# Side-chain swaps in an antibody Fv designed against archease

The target is a bacterial archease, with this sequence: MYRFLEHTADFKIQVIADSLEDLFKESVLALNEFLNPTLGGKTKEEEITLTSENLELLYIDFLSQILTKVYIEKMIFEAVDIKLDLEKNFLTAKLKGIEFKKITKDIKAVTYHQIKIENINGKYLGEFIIDV

The starting Fv, numbered sequentially along each chain, is: VH: EVQLQQSGAELVRPGASVKLSCTASGFDIKDSRMHWVKQRPEQGLEWIGRILTDFGDTRYAPKFQDKATITADTSSNTAYLQLSSLTSEDTAVYYCTRSLIGRGGILDYWGQGTTLTVSS VL: DIQMTQTTSSLSASLGDRVTISCRASQDVGHQLNWYQQKPDGTVKLLIYYRSRLYSGVPSRFSGSGSGTDYSLTISNLEQEDIATYFCQQGGLSPFTFGGGTKLEIK

Backbone model:
């Protein structure tokens, strides 16, 4: 007889930016730092489109989709252009990806727990938790 | 091997324009961001701006918004810095440097620098 | 703009010494703090990125640290080739900004 026991290690990431678009872009760079990749290889351009129920869910859904692409394509990404429609909670992002040879840290998920986006004195603060 | 080779020293008069060049070898400039940095002895290092040739993506420091134009030619693997309406304040060494996609503002390779002298 | 301050403009030390160069940011820049070496001939090289990660090919006697607004570069076992000016830089918020530099001399 054996059992599976849950063990969770979490990190909270805080991002500060001058615009919502830059908040989303910088958040992708934070994932890249955490993964600690060895880069070198081909680049490619990609585009993604998504919608969610509100801005904070759109933010996490975007980061989750980026993380999925990292593992499927063996690339890290930079969001070069982001278009947000806040009335429809709709996002289009143009991405530039670069292949990695390896990563030394893993991210299992970008969680919906304790997501936060605030506007403080003309700057945006975003917070989210990654499950490692 | 990654190298950035910059154009030679320039001596120009006030009010003129100049175009400095930076040719890359060992990588394609379309696969990175190319940056320009100004250095004066008493002012230290100042980031001018950057370009990613895809999507026409440029960004400038506000101080250089009306002074500098950054362009690139992927066929010659060369980035350019054009400076307009030159004054004595533009006398400096100018560096080109790069950042890899996904690494943000980390400037991992630098050119040798180009000395610009603006003199009447 | 985030201001980066290196209050020590010049520093003298002996071969084999441990040297610490300080950098202060006008606000917390997290891990987005890098260190560069400029040799007397003008050659610039990246030493440390993400505040504490050693760039490939850089000797292990270089290290970076920091928290909050205070950051430092440490050089252990100082060597003759370490004569240079050292700059900190934040790469997190546009415009990217540099410290004023710390010139290191061997006495």
């Amino acid at each position: 007889m054996y059992r599976f026991l849950e063990h969770t290690a979490d990190f909270k990431i805080q991002v500060i930016a001058d615009s919502l678009e830059d908040l989303f872009k910088e958040s992708v760079l934070a994932l890249n730092e955490f993964l600690n990749p060895t880069l070198g290889g081909k680049t490619k351009e990609e585009e993604i489109t998504l919608t969610s129920e509100n801005l904070e869910l759109l933010y996490i859904d975007f980061l989750s989709q980026i993380l999925t692409k990292v593992y499927i394509e063996k690339m890290i990404f930079e969001a070069v252009d982001i278009k947000l429609d806040l009335e429809k909670n709709f996002l289009t992002a143009k991405l530039k990806g670069i292949e990695f040879k390896k990563i030394t840290k893993d991210i299992k998920a970008v969680t919906y727990h304790q997501i936060k986006i605030e506007n403080i004195n003309g700057k945006y603060l975003g917070e989210f938790i990654i499950d490692v | 091997e990654v190298q950035l080779q910059q154009s030679g020293a320039e001596l120009v008069r006030p009010g003129a324009s100049v175009k400095l060049s930076c040719t890359a070898s060992g990588f394609d400039i379309k696969d990175s961001r190319m940056h320009w940095v100004k250095q004066r002895p008493e002012q230290g290092l100042e980031w001018i701006g950057r370009i990613l040739t895809d999507f026409g993506d440029t960004r400038y420091a506000p101080k250089f918004q009306d002074k500098a134009t950054i362009t690139a030619d992927t066929s010659s693997n060369t980035a350019y810095l054009q400076l307009s309406s030159l004054t004595s304040e533009d006398t400096a060494v100018y560096y080109c440097t790069r950042s890899l996609i996904g690494r943000g503002g980390i400037l991992d390779y630098w050119g040798q620098g180009t000395t610009l002298t603006v003199s009447s | 703009d985030i201001q980066m301050t290196q209050t020590t403009s010049s520093l003298s030390a002996s071969l084999g010494d441990r040297v610490t160069i300080s950098c202060r940011a006008s606000q917390d820049v997290g891990h987005q703090l890098n260190w560069y070496q400029q040799k007397p001939d003008g050659t610039v090289k990246l030493l440390i990125y993400y505040r504490s990660r050693l760039y490939s090919g850089v000797p292990s006697r270089f290290s970076g640290s920091g928290s909050g607004t205070d950051y430092s570069l440490t050089i252990s076992n100082l060597e003759q080739e370490d004569i240079a000016t050292y700059f900190c830089q934040q790469g997190g918020l546009s415009p990217f900004t540099f410290g004023g530099g710390t010139k290191l001399e061997i006495k």

All structures and binding outcomes here are a model's predictions, and none has been measured.

1. What happens when heavy Gly102→Glu in CDR-H3 is combined with light Tyr50→Arg in CDR-L2? Predicted affinity falls sharply. In the parent, the backbone of heavy Gly102 hydrogen-bonds to the target's Asn32 and Glu78, and light Tyr50 lies against the target's Glu33. The mutant cannot be placed reliably, so its contacts are unknown. A glutamate could crowd this close approach and repel Glu78, but either swap may be responsible.

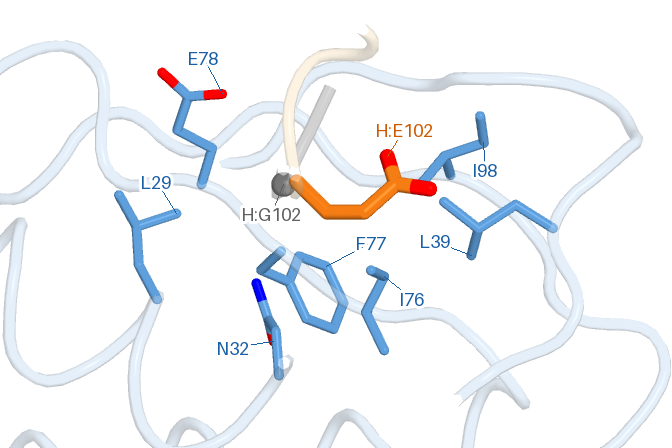
Heavy Gly102→Glu laid onto the parent's pose near target Asn32 and Glu78, with the old side chain gray, the new one orange and target residues blue. Dashes in these pictures mark polar contacts in a single prediction; some don't hold up in repeat predictions, and the text doesn't count them.

2. How does the design respond to heavy Leu52→Trp and Phe55→Tyr, both in CDR-H2? Predicted binding is improved. Leu52 reached only the target's Val80, whereas Trp52 spreads across Glu78, Val80 and Lys96 on the target's strands. Tyr55 keeps the phenylalanine's contacts with target Glu45, Val80 and Lys94. Heavy Ile101 also gains target Thr43, while heavy Asp57 leaves Val80. The broad indole, able to cover both valine and the aliphatic stems of charged residues, is a plausible source of the gain, though it is not tested alone. This mutant becomes the parent.

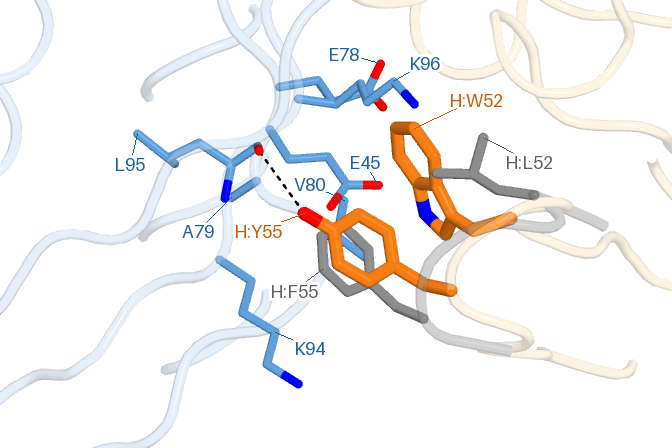
Heavy Leu52→Trp and Phe55→Tyr beside target Glu45, Glu78, Val80, Lys94 and Lys96.

3. What follows from heavy Arg33→Lys in CDR-H1 together with light Tyr50→Arg? The modelled interaction gets much weaker, and the parent stays. Heavy Lys33 preserves the salt bridge to target Glu78, and light Arg50 still touches target Glu33 while adding a hydrogen bond to Asn36. Elsewhere, however, heavy Lys30 loses its backbone hydrogen bond to target Lys96, heavy Ile101 loses target Thr43 and Ile98, and light Arg53 comes near the like-charged target Lys105. Keeping the local contacts apparently does not ensure the wider fit.

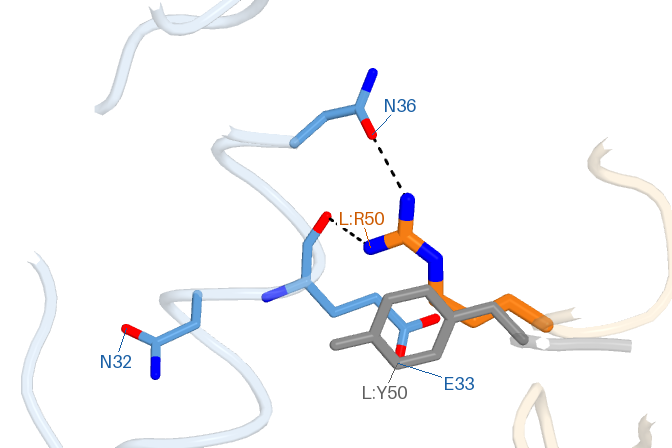
Light Tyr50→Arg with target Asn32, Glu33 and Asn36.

4. What is the effect of heavy Trp52→Tyr with light Gln32→Asn in CDR-L1? The pair is strongly disfavored by the calculation. Heavy Tyr52 hydrogen-bonds to target Glu78 and still covers Val80, but it no longer reaches Lys96, and heavy Ile101 comes off target Thr43. Light Asn32 retains the glutamine's hydrogen bond to target Glu26. The smaller ring or the shorter amide may fit less well, but these modest contact changes do not explain so large a drop.

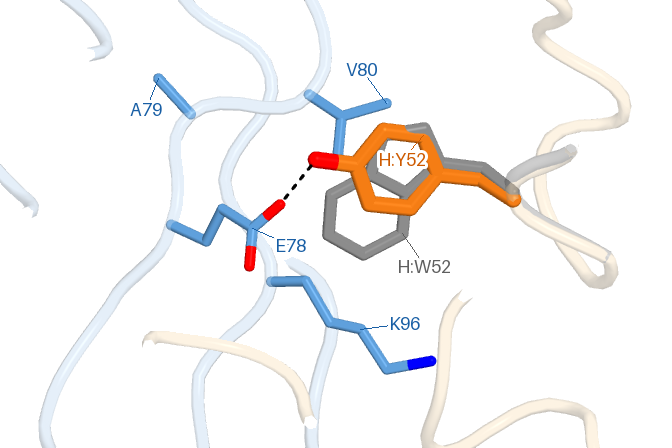
Heavy Trp52→Tyr with target Glu78, Val80 and Lys96.

5. How do heavy Tyr55→Phe, heavy Gly102→Pro and light Tyr50→Met fare together? Predicted binding is greatly reduced, and the model finds no trustworthy arrangement for the complex. Phe55 made the same contacts as tyrosine in the starting design, so it is the least likely cause. Proline removes the backbone NH and restricts the loop just where heavy Gly102 bonds to target Asn32 and Glu78, while methionine removes the ring beside target Glu33. Either could be costly.

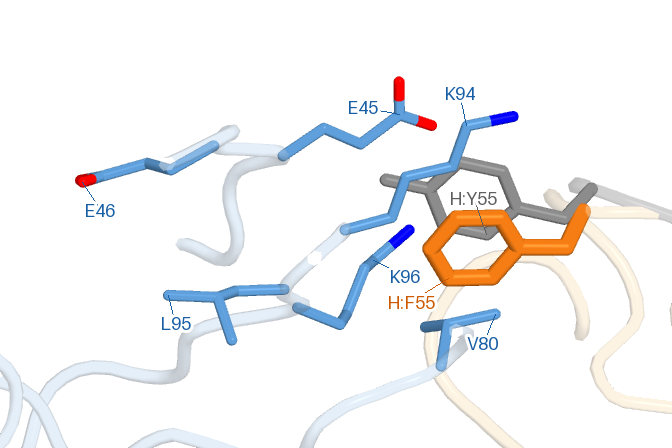
Heavy Tyr55→Phe laid onto the parent's pose near target Glu45, Val80, Lys94 and Lys96.

6. What does light Tyr50→Leu do alongside light Gly92→Asn in CDR-L3? The combination is predicted to be very damaging. Light Leu50 stays against target Glu33, and light Asn92, replacing a glycine that only grazed target Glu26, touches target Met1 and bonds to its backbone. Meanwhile, hydrogen bonds disappear between heavy Gly102 and target Asn32, heavy Arg103 and target Pro37, and light Gln32 and target Glu26. The new contact at the target's N-terminus seems a poor exchange for these.

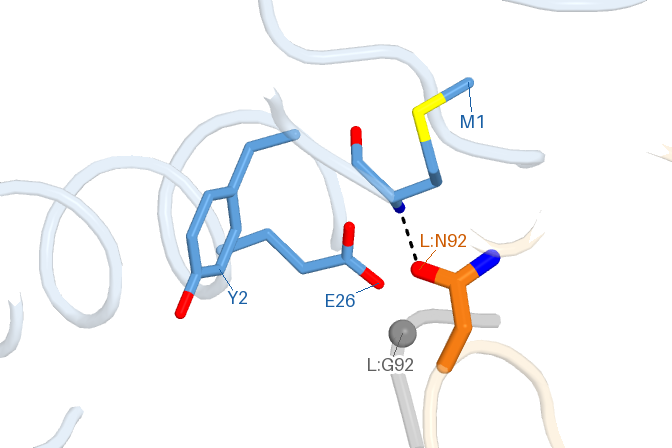
Light Gly92→Asn near target Met1, Tyr2 and Glu26.

7. What results from heavy Tyr55→Pro plus light Tyr50→Gln? Predicted affinity falls steeply. Heavy Pro55 keeps target Val80 but cannot reach Glu45 or Lys94, while light Gln50 remains on target Glu33. Heavy Asp54 gains a backbone hydrogen bond to target Lys96, but the bonds from heavy Arg103 to target Pro37 and light Gln32 to target Glu26 are lost. Removing aromatic cover from both the strands and the helix probably contributes.

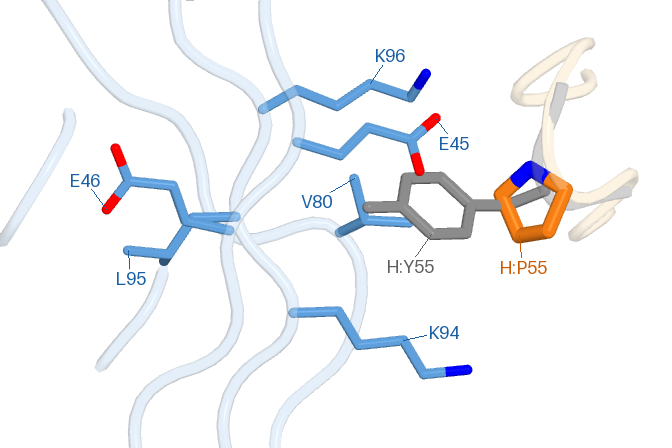
Heavy Tyr55→Pro with target Glu45, Val80, Lys94 and Lys96.

8. How does heavy Trp52→Leu perform when paired with heavy Arg103→Ile in CDR-H3? The calculation disfavors it by a wide margin. Leu52 again touches only target Val80, and heavy Ile101 loses target Thr43 and Ile98. Heavy Ile103 keeps the arginine's contact with target Leu39 but cannot hydrogen-bond to the backbone of Pro37. The result is consistent with tryptophan's breadth mattering, although isoleucine's branching close to the backbone might also strain the loop.

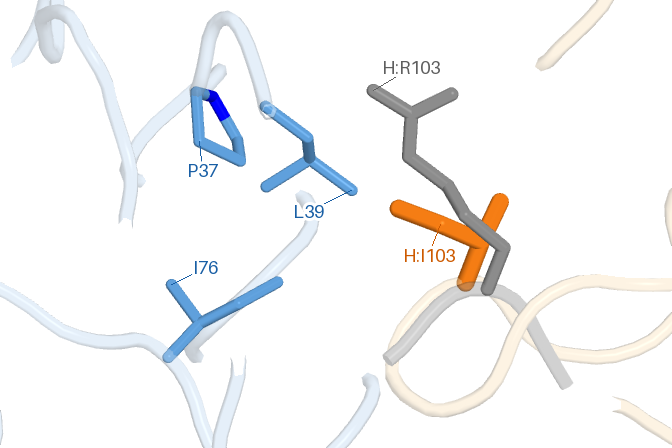
Heavy Arg103→Ile near target Pro37, Leu39 and Ile76.

9. What comes of heavy Trp52→Met, heavy Tyr55→Arg and light Arg53→Thr in CDR-L2? The modelled interaction becomes far weaker. Heavy Arg55 forms a salt bridge with target Glu45 but gives up Lys94, and heavy Met52 retains only target Val80. Light Arg53 had hydrogen-bonded to target Asn36 and the backbone of Glu33, whereas the short threonine makes no lasting contact. Heavy Arg59 also loses its salt bridge to target Asp22. The new charge pair appears unable to offset these losses.

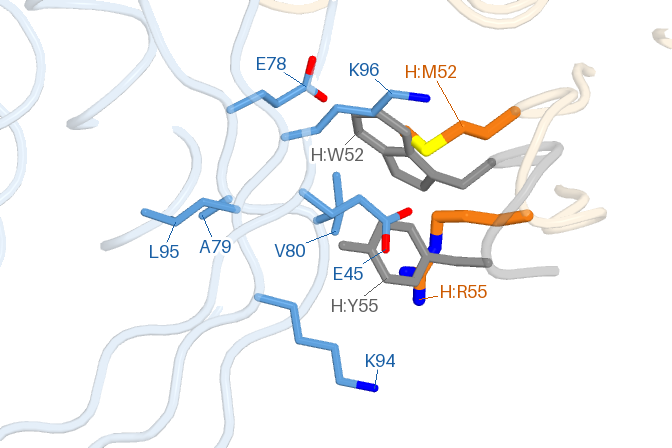
Heavy Trp52→Met and Tyr55→Arg with target Glu45, Glu78, Val80, Lys94 and Lys96.

10. What happens with heavy Trp52→Tyr, Tyr55→Trp and, in CDR-H3, Leu100→Arg? Predicted binding is essentially unchanged, so the parent is kept. Tyr52 again bonds to target Glu78 and lets go of Lys96, but Trp55 now covers Lys96 as well as Glu45, Val80 and Lys94. Arg100, replacing a leucine that merely brushed target Glu78, rests on target Leu39 and bonds to the backbone of Gly40. Tyrosine at heavy 52 can therefore be tolerated, perhaps because the neighboring indole or the new arginine compensates.

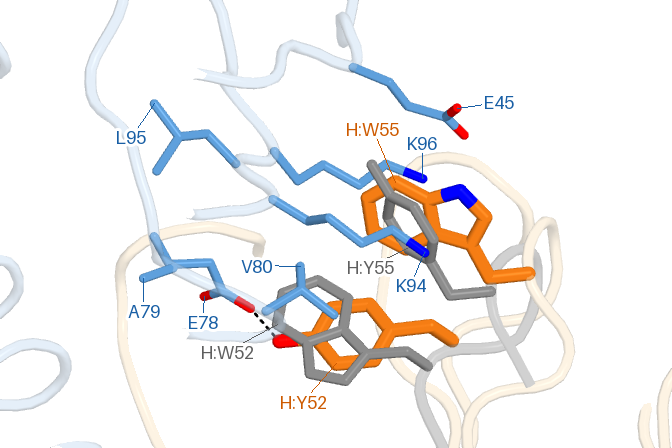
Heavy Trp52→Tyr and Tyr55→Trp with target Glu45, Glu78, Val80, Lys94 and Lys96.

11. How does heavy Ile101→Phe in CDR-H3 fare with light Ser94→Ala in CDR-L3? Predicted binding is reduced. Heavy Ile101 sat against target Thr43, Lys96 and Ile98. The phenylalanine leaves Thr43 and extends to Leu39, Ile76, Phe77, Glu78 and Gly97, while heavy Arg103 loses target Leu39. Heavy Asp31 gains a salt bridge to target Lys96, but heavy Lys30 approaches that same positive charge. Light 94 is only marginally in contact with target Asp18 either way, so the ring is the likelier cause, perhaps by displacing its neighbors.

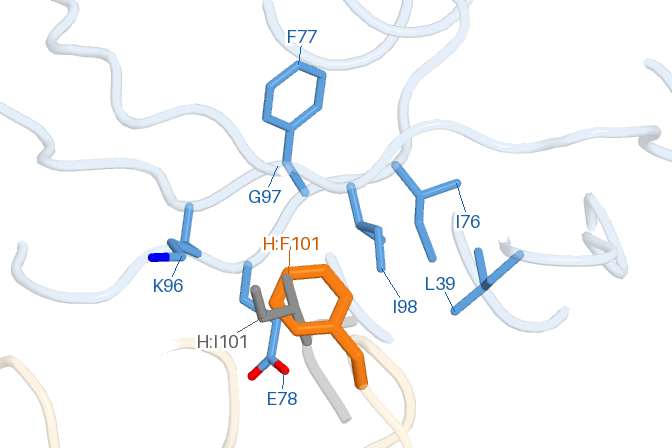
Heavy Ile101→Phe among target Leu39, Ile76, Phe77, Glu78, Lys96, Gly97 and Ile98.

12. What is the outcome of heavy Asp54→Ser in CDR-H2, heavy Gly104→Ala in CDR-H3 and light Arg53→Asn? The set is predicted to be severely damaging, and it yields no dependable pose. Serine would relieve heavy Asp54's repulsion with target Glu45 but sacrifice its salt bridge to Lys96. Asparagine may be too short to replace light Arg53's bonds to target Glu33 and Asn36. Heavy Gly104 had only glancing contact with target Leu29 and Glu78, and the effect of its alanine cannot be separated out.

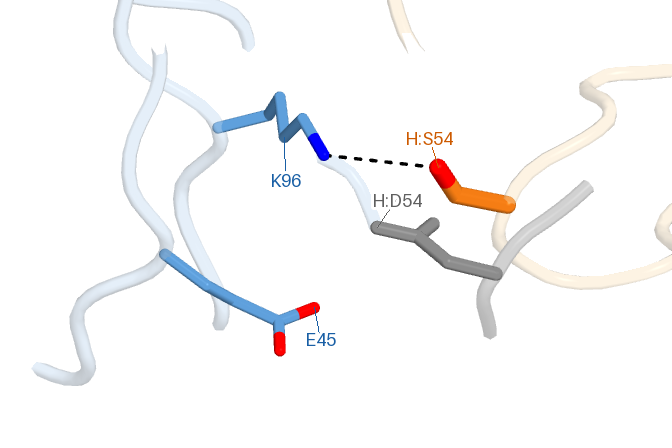
Heavy Asp54→Ser with target Glu45 and Lys96.

13. What does heavy Ser32→Gly in CDR-H1 do together with heavy Arg103→Leu? Predicted affinity rises, and this mutant becomes the parent. Neither residue at heavy 32 makes sustained contact with the target. Leu103 keeps the contact with target Leu39 and gives up the hydrogen bond to Pro37, so that bond looks dispensable. The contacts alone do not explain the gain. Leucine may suit its nonpolar neighbor, or glycine may ease CDR-H1. The earlier Ile103 mutant differed in branching and also lacked Trp52, so it does not rule out nonpolar residues here.

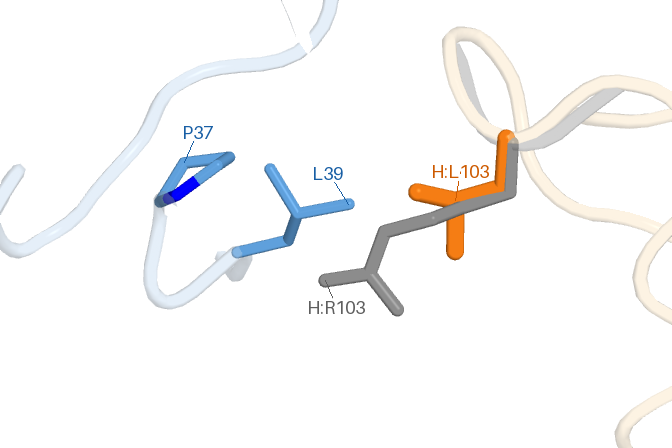
Heavy Arg103→Leu beside target Pro37 and Leu39.

14. How does the design respond to heavy Lys30→Thr in CDR-H1, heavy Gly104→Pro and light Pro95→Ser in CDR-L3? The trio is predicted to be advantageous and is carried forward. Heavy Pro104 presses against target Leu29 and Glu78, which glycine hardly reached. The pose shifts, bringing light Leu93 onto target Glu26 and Leu29, though light 95 itself stays out of contact. Heavy Thr30 loses the backbone bond to target Lys96. Also lost are heavy Asp31's hydrogen bond to target Thr43, heavy Trp52's contact with Lys96 and heavy Arg59's salt bridge to Asp22. Closer packing on the helix may outweigh these, but no swap can be credited alone.

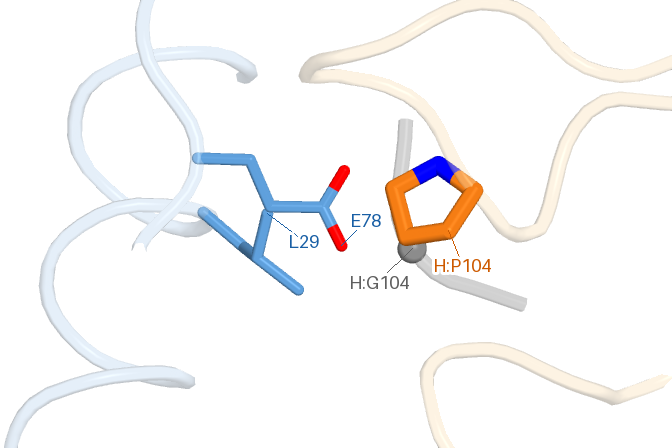
Heavy Gly104→Pro with target Leu29 and Glu78.

This last mutant is the best design overall, with a confidently modelled interface and predicted binding far better than at the start. It carries heavy Thr30, Gly32, Trp52, Tyr55, Leu103 and Pro104, and light Ser95.

Its sequence is: VH: EVQLQQSGAELVRPGASVKLSCTASGFDITDGRMHWVKQRPEQGLEWIGRIWTDYGDTRYAPKFQDKATITADTSSNTAYLQLSSLTSEDTAVYYCTRSLIGLPGILDYWGQGTTLTVSS VL: DIQMTQTTSSLSASLGDRVTISCRASQDVGHQLNWYQQKPDGTVKLLIYYRSRLYSGVPSRFSGSGSGTDYSLTISNLEQEDIATYFCQQGGLSSFTFGGGTKLEIK

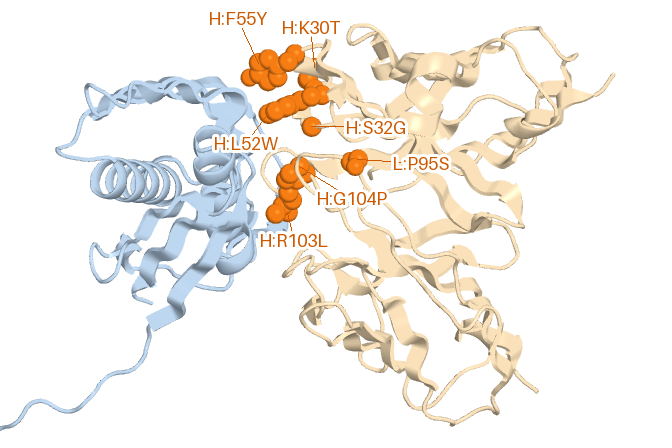
The final complex, with the target pale blue, the binder pale orange and the side chains that differ from the start as orange spheres.

On the target's strands, the predictions favor large aromatics at heavy 52 and 55, covering Val80 and the surrounding Glu45, Glu78 and Lys96. The best design also pairs heavy Arg33 with target Glu78 and heavy Asp54 with target Lys96. In CDR-H3, the predictions favor isoleucine at 101 against target Ile98, glycine at 102 for backbone bonds to Asn32 and Glu78, leucine at 103 on Leu39, and proline at 104 on Leu29. Along the target's helix and adjoining loop, the favored design keeps light His31 and Tyr50 on Glu33, light Arg53 bonded to Glu33 and Asn36, and light Leu93 against Lys25, Glu26 and Leu29.

The calculation argues against nonaromatic residues at heavy 52 or 55, a ring at heavy 101, and replacing heavy Gly102, light Tyr50 or light Arg53. Since every swap came with others, these cautions are inferences. Across the mutants, an added hydrogen bond or salt bridge is a poor guide to predicted affinity when the surrounding fit is disturbed.